Mutating a minibinder against a clostridial mannosaminyltransferase

The target is N-acetylglucosaminyldiphosphoundecaprenol N-acetyl-beta-D-mannosaminyltransferase from Clostridia.

Target sequence: MKKQVDILGVPVDMVSRSEAIEEIKKLIETPGLSSVFTPNPEMIMLAQEDEEFLSILKNADLVLPDGIGLLIASKIKGLGLTERVTGIDTMNSLLEYCGRESKTIYLLGGKPGVPDLACKNIENRFTGIKIGGFHDGYFTKDEESGIVNEINSINPDILFVCLGAPKQEKWISQYKHLLKCNLAMGVGGSVDIYAGTAKRAPKIFQKLGMEWFYRLAKEPWRYKRMMSLPRFILKILK

Starting minibinder: QLFRDMSPEEQEEELERRRQRYERFLEARRQRGLPVDYYGPDYDEDLAGAYSLNQYLSQKDFEEFANQ

Co-folded model of the target and the binder:
């Protein structure tokens, strides 16, 4: 029996990293599509103003606590979450598992060229994994049925959806009953790390206080996204 | 024809078509003075959760691409 905590209406599973992986392995072996989402503070704040997204998170098969902000919220409210189970760490563990068991994956999302390169690098890194296919996230509505048909012709063990929240969760929910795969996981920008197109925080990370000011001055709309974590904490405190 | 059923040469042509369509979309936005790169390249593993939505196009702008 899985225990969950409620964070602003979002039920988050209380699992360790190893428990999450074991649960996902069970879901992969279970007929029918299971959904795995990794909400962070920004996603939870989006769900406050998007009833469809909130409902999708409530109906997910596994909801992993992504990001340190959820642990902070748990400590403030006394909820008992003690371990962060991030999407990137979970994806990496699943790719290791897929390599060992010769499982098949499909990557959907990212800019053109990104999933291509990510799949190449994953195949090289995780010996034994099968790359069933990929498609970038820049497709028209008329192309969606063709993408679903391609995924279904492959019947992958895991579908990684890299369209960004809330689009990726909504897409999985929309096609849940049409997709022929056992597990779909929203992984957002994690695909860019495997592609090598997204850089880890550089040595400039120590200079974040100065760099954030420069970026904010040039791109003021980033302010709203950067403020999601403070806004989340304030909402938790109320 | 499904992508997986294409020859390697056909697959490369299809991937190039997708790249060119995306680049044309970005160039059209650039000419309109609109932002063209909302997707941030800088990840910090400790901040990955806070940046998991790091796509620069709004939902509305993304639907503009989808309706082409």
């Amino acid at each position: 029996m899985k225990k969950q905590v409620d964070i602003l209406g979002v039920p988050v599973d209380m699992v360790s990293r190893s428990e999450a992986i074991e649960e996902i392995k069970k879901l992969i072996e279970t007929p029918g599509l299971s959904s795995v989402f990794t909400p962070n503070p920004e996603m939870i704040m989006l769900a406050q103003e998007d009833e469809e997204f909130l409902s999708i998170l409530k109906n997910a098969d596994l909801v992993l606590p992504d990001g340190i902000g959820l642990l902070i919220a748990s400590k403030i409210k006394g909820l008992g979450l003690t371990e962060r189970v991030t999407g990137i760490d979970t994806m990496n563990s699943l790719l290791e598992y897929c390599g060992r068991e010769s499982k098949t994956i499909y990557l959907l999302g990212g800019k053109p060229g990104v999933p291509d390169l990510a799949c190449k690098n994953i195949e090289n890194r995780f010996t034994g994994i099968k790359i069933g296919g990929f498609h970038d996230g820049y497709f028209t509505k008329d192309e969606e049925s063709g993408i679903v048909n391609e995924i279904n012709s492959i019947n992958p063990d895991i579908l990684f959806v890299c369209l960004g929240a809330p689009k990726q969760e909504k897409w999985i929910s929309q096609y849940k009953h049409l997709l022929k795969c056992n597990l779909a996981m929203g992984v957002g920008g994690s695909v860019d790390i495997y592609a090598g197109t997204a850089k880890r925080a550089p040595k400039i990370f120590q200079k974040l206080g100065m760099e954030w000011f420069y970026r904010l001055a040039k791109e003021p709309w980033r302010y709203k996204r950067m403020m999601s974590l403070p806004r989340f904490i304030l909402k938790i405190l109320k | 024809q499904l992508f997986r059923d294409m020859s390697p040469e056909e697959q490369e042509e299809e991937l190039e078509r997708r790249r060119q369509r995306y680049e044309r979309f970005l160039e059209a936005r650039r000419q309109r003075g609109l932002p063209v790169d909302y997707y941030g390249p800088d990840y910090d593993e400790d901040l990955a959760g806070a940046y998991s939505l790091n796509q620069y196009l709004s939902q509305k702008d993304f639907e503009e691409f989808a309706n082409q």

All structures and effects here are computed, so a prediction, not an assay, decides how each design fares.

The first design is L53D+F65M. In the binder's second helix, Leu53 rests against the target's Glu42, Met43 and Ala165, and Phe65 against its Tyr138 and Phe139. Scoring places the pair far below the starting design, with no reliable predicted pose. An aspartate beside Glu42 may be repelled, but the lost ring at 65 could also matter.

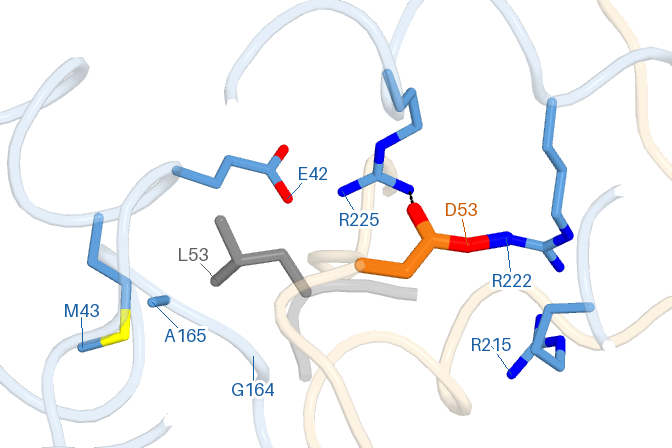
L53D near the target's Glu42, Met43 and Ala165, with the old side chain gray, the new one orange and target residues blue. Throughout, dashed lines are the polar contacts of just the one model drawn; a bond that most other predictions lack is treated as absent in the text.

In N54S+F62L, binder Asn54 only grazes the target's Arg225, while Phe62 lies against its Tyr138 and Lys167. The variant shows about the same predicted binding and is not kept. In a shifted pose, Leu62 makes little contact, but Ser54 meets Tyr138 and forms a backbone hydrogen bond to Lys167, so gains may offset losses.

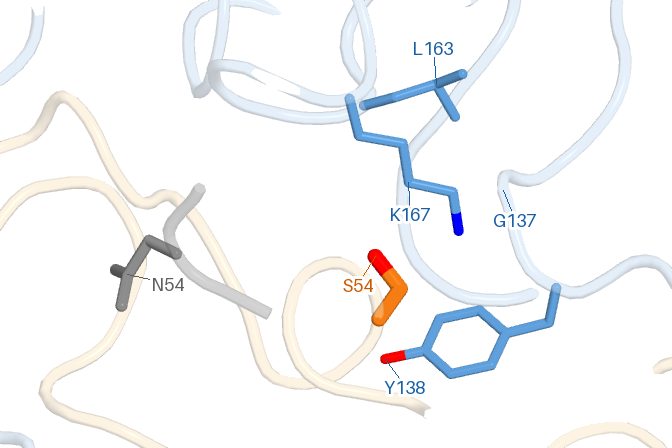
N54S with the target's Tyr138 and Lys167, the old binder laid onto the new pose.

R21H changes a first-helix arginine that hydrogen bonds to the backbone of the target's Tyr138 and forms a salt bridge with its Glu143. Under R21H, predicted binding is far worse. Histidine keeps neither bond, probably because it is shorter and mostly uncharged, and the binder shifts and loses distant contacts too.

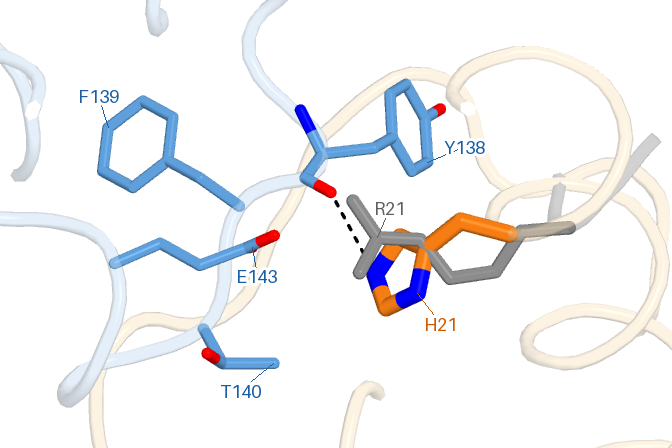
R21H beside the target's Tyr138, Thr140 and Glu143.

Y22D replaces the neighboring tyrosine, which nestles against the target's Lys111, Pro112 and Tyr138. The prediction puts it far below the working design, still the starting sequence. No trustworthy pose emerges. A small, charged aspartate likely cannot cover the proline and aromatic ring, even with a lysine nearby.

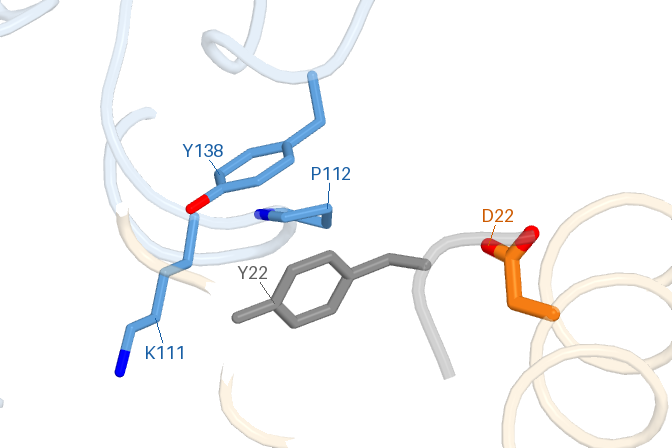
Y22D modelled on the earlier pose, with the target's Lys111, Pro112 and Tyr138.

R18V alters another first-helix arginine, which leans on the target's His135. This variant shows much poorer predicted binding, and its placement is uncertain. Valine has less reach and is less comfortable in a helix, though that contact alone hardly explains so large a drop.

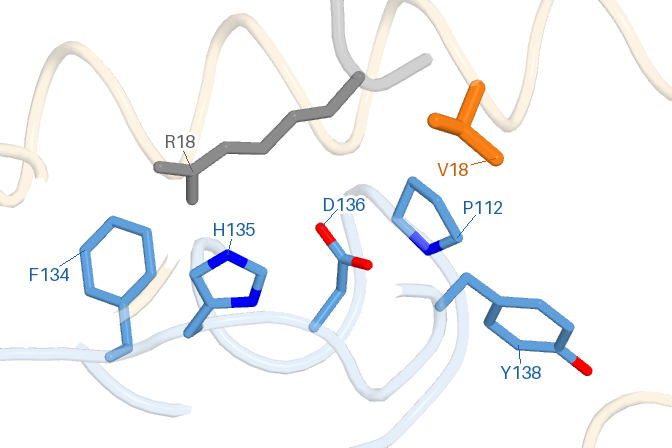
R18V modelled on the earlier pose, near the target's Phe134, His135 and Asp136.

R21Y+F62Y puts tyrosines in place of Arg21, partner of the target's Glu143 and Tyr138 backbone, and Phe62, which touches its Tyr138 and Lys167. With these mutations, predicted binding is far worse and the pose is unreliable. Losing the arginine is a plausible cause, given R21H, but the effects cannot be separated.

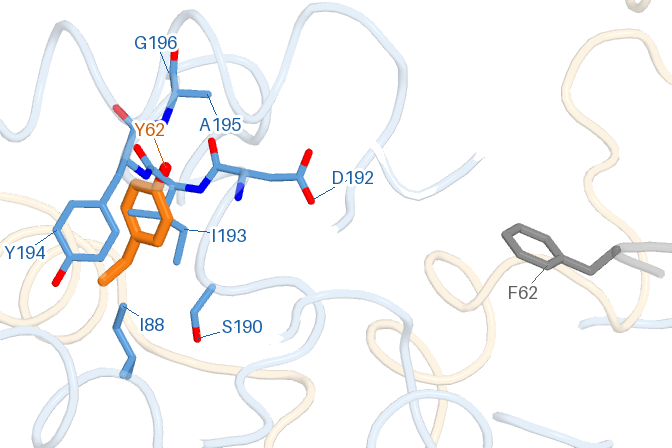
F62Y modelled on the earlier pose, with target residues including Ile88, Asp192 and Ile193.

Y22I returns to the tyrosine lying against the target's Lys111, Pro112 and Tyr138. Scoring predicts weaker binding than for the working design. Ile22 retains Pro112 and Tyr138 but loses Lys111, and the pose shifts. The drop is smaller than with aspartate, suggesting that a nonpolar side chain does part of the job and a broad ring does more.

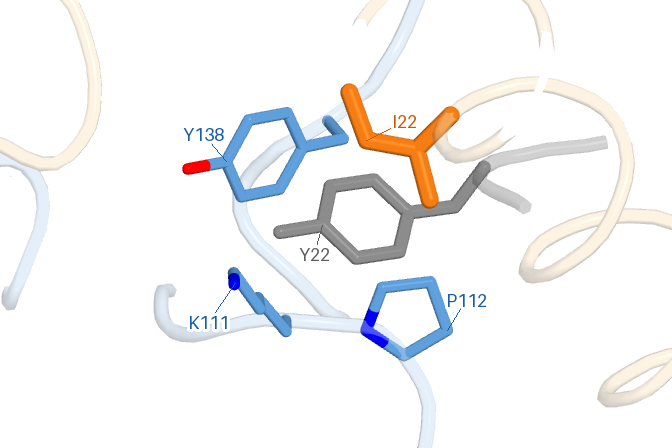
Y22I against the target's Lys111, Pro112 and Tyr138.

In P41E+L53I, Pro41 in the binder's central loop skims the target's Ala198 and Lys199, while Leu53 contacts its Glu42, Met43 and Ala165. The variant shows better predicted binding and becomes the working design. Neither new side chain touches much. The binder settles differently, with its Arg4 meeting the target's Glu150 and its Asp44 meeting Arg215. That rearrangement may be the benefit, but neither mutation can take the credit alone.

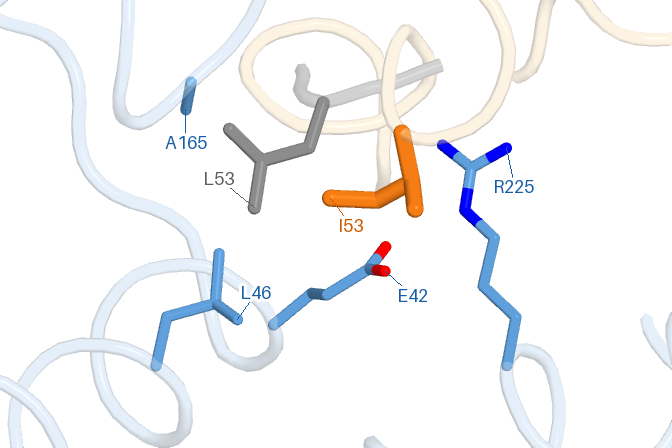
L53I with the target's Glu42, Leu46 and Ala165, the old binder laid onto the new pose.

Y39F removes the hydroxyl from a loop tyrosine that rests on the target's Lys111. Under Y39F, binding is expected to be worse. Phe39 only brushes the lysine, and binder Gln59 loses the target's Tyr138. The hydroxyl may help position the loop, although the contacts do not show how.

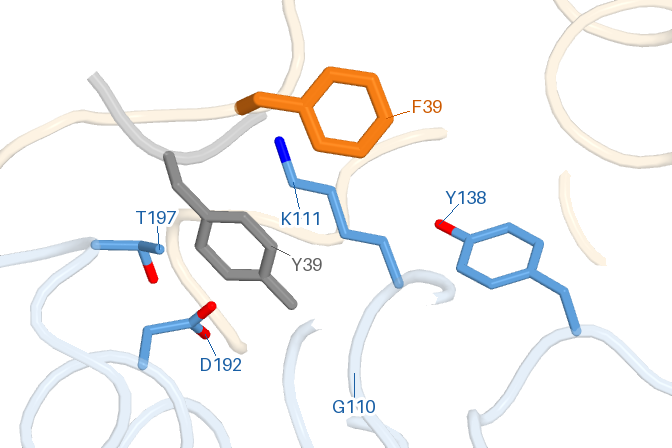
Y39F near the target's Lys111, Tyr138 and Asp192.

L15R+F62L changes first-helix Leu15, which sits against the target's Phe134, and Phe62, now against its Tyr138 and Phe139. The pair falls below the working design in the prediction. Arg15 forms a salt bridge with the target's Asp116 and Leu62 keeps both aromatic partners, but the pose shifts and the binder's N-terminus loses contacts with the target's Asn149 and Glu150. The new bridge apparently does not cover that cost.

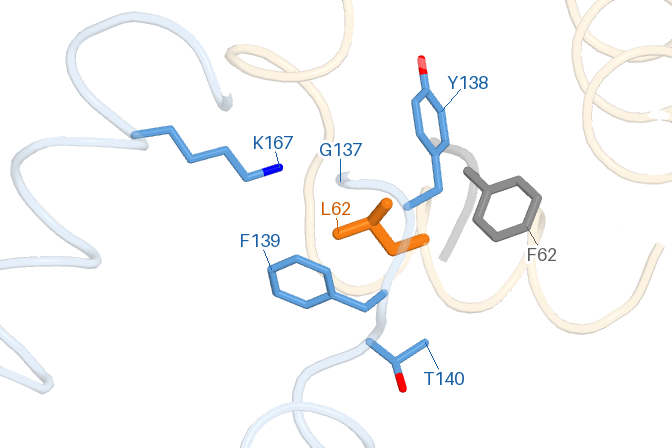
F62L with the target's Tyr138, Phe139 and Thr140, the old binder laid onto the new pose.

D44G removes a loop aspartate that pairs with the target's Arg215 while sitting near its like-charged Glu211. The variant shows poorer predicted binding. Gly44 makes scant contact, and in the shifted pose binder Glu45 also loses its salt bridge with the target's Arg200. Lost charge pairing and a floppier loop could both contribute.

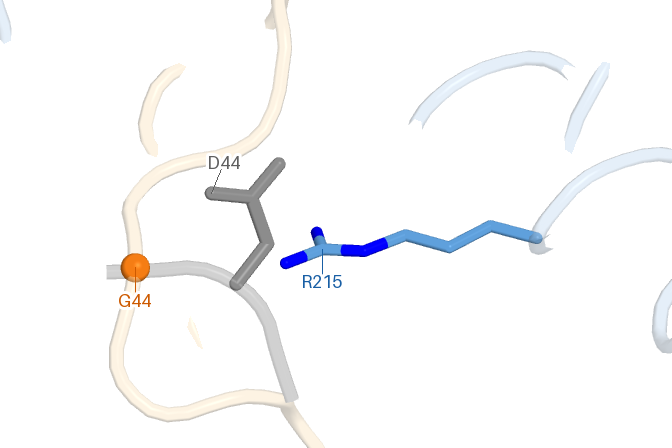
D44G near the target's Arg215, the old binder laid onto the new pose.

S58F enlarges a second-helix serine that scarcely reaches the target's Tyr138. Under S58F, predicted binding is better, and the mutation joins P41E+L53I in the working design. Phe58 lies against Tyr138, probably covering ring surface that serine left open. In the loop, binder Pro35 also gains contact with the target's Trp221, and Asp37 a salt bridge with its Arg222.

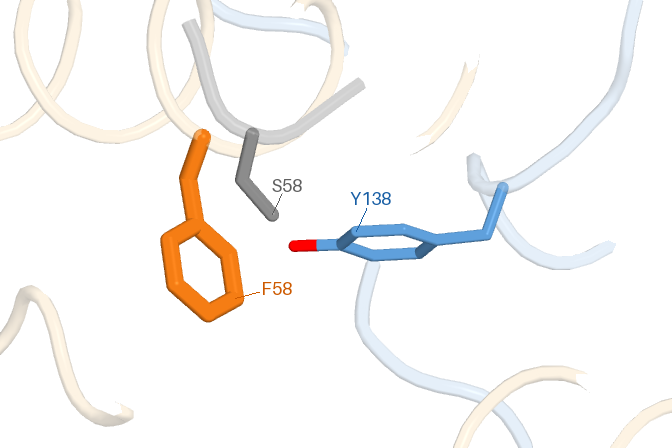
S58F beside the target's Tyr138.

N54D+F58M changes Asn54, now hydrogen bonded to the backbone of the target's Arg222, and the new Phe58 on its Tyr138. Scoring leaves predicted binding about level with the working design, which stays. Asp54 forms salt bridges with Arg222 and Arg225, while Met58 hardly reaches Tyr138. Better charge pairing may balance poorer packing.

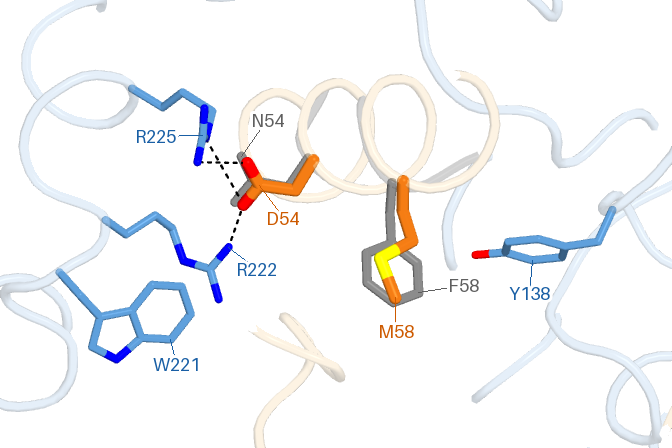
N54D+F58M with the target's Tyr138, Arg222 and Arg225.

In D46N+L57W, loop residue Asp46 has a salt bridge with the target's Arg84, and second-helix Leu57 grazes its Arg225. The variant shows weaker predicted binding. Asn46 manages only a hydrogen bond to Arg84, Trp57 finds no steady partner, and the loop loses contacts with the target's Trp221 and Arg222. The design seems to give up a charge pair for unused bulk.

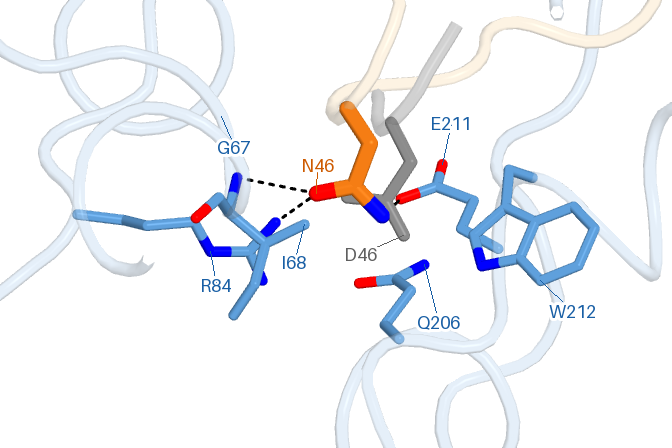
D46N with target residues including Gly67, Ile68 and Arg84.

N54A+Q59G trims Asn54, bonded to the target's Arg222 backbone, and Gln59, which touches its Tyr138 and hydrogen bonds to its Leu163 backbone. With both mutations, predicted binding is far worse. The binder adopts a different pose, with Ala54 against the target's Leu229 and Pro230 and Gly59 making no lasting contact. Other designs tolerate changes at 54, so suspicion falls on Q59G, which may also loosen the helix, but it is not tested alone.

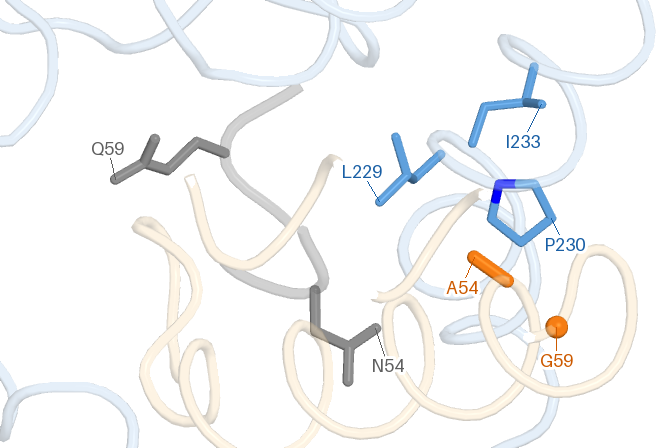
N54A+Q59G with the target's Leu229, Pro230 and Ile233, the old binder laid onto the new pose.

G49Y+S52A alters the early part of the second helix, where Gly49 skims the target's Asn40 and Glu42 and Ser52 hydrogen bonds to its Ala165 backbone. The prediction ranks this below the working design. Tyr49 presses against Asn40 and Glu42, and Ala52 touches Gly164 and Ala165 without those bonds. Binder Ala50, Ile53 and Tyr56 lose contacts, perhaps because the helix is crowded or less well anchored.

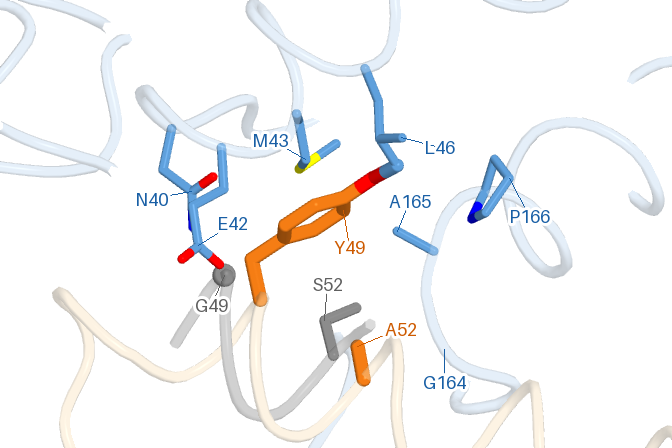
G49Y+S52A near the target's Asn40, Glu42, Gly164 and Ala165.

In D42I+A50V, the binder's loop residue Asp42 rests on the target's Ala201, and its Ala50 on Arg225. The variant shows essentially unchanged predicted binding and is not kept. Ile42 still meets Ala201, while Val50 adds the target's Glu42 and Met226. Extra contact brings no clear gain here.

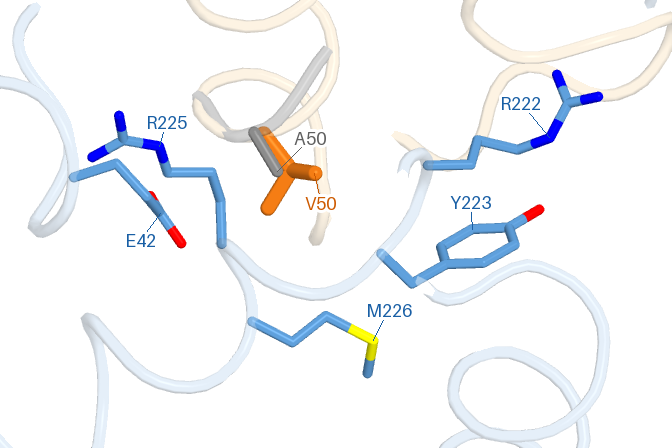
A50V among the target's Glu42, Arg225 and Met226.

The best design overall is P41E+L53I+S58F, which has a confidently modelled interface and is predicted to bind far better than the start.

Final sequence: QLFRDMSPEEQEEELERRRQRYERFLEARRQRGLPVDYYGEDYDEDLAGAYSINQYLFQKDFEEFANQ

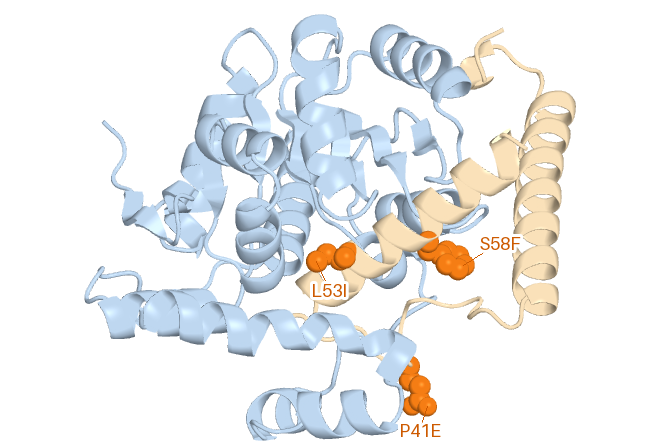
The final complex, with the target pale blue, the binder pale orange and the mutated side chains as orange spheres.

The predictions favor a binder that surrounds the target's Tyr138. Single mutations give the clearest evidence: the binder does best with an arginine at 21 to reach that residue's backbone and Glu143, aromatic rings at 22 and 58, and a long arginine at 18 beside the target's His135. Binder Gln59 and Phe62 complete the cluster, though they are changed only in pairs.

In the binder's loop, the predictions favor tyrosine at 39 and aspartate at 44, and probably Asp46 facing the target's Arg84. The second helix appears to suit a hydrogen-bonding serine at 52 and a nonpolar residue at 53, with Ile53 and Glu41 supported only together. Positions 42, 50 and 54 look more forgiving. The changes to avoid are shortening the first-helix arginines, removing the ring at 22, stripping side chains to glycine at 44 or probably 59, and adding bulk or a salt bridge at the expense of existing contacts.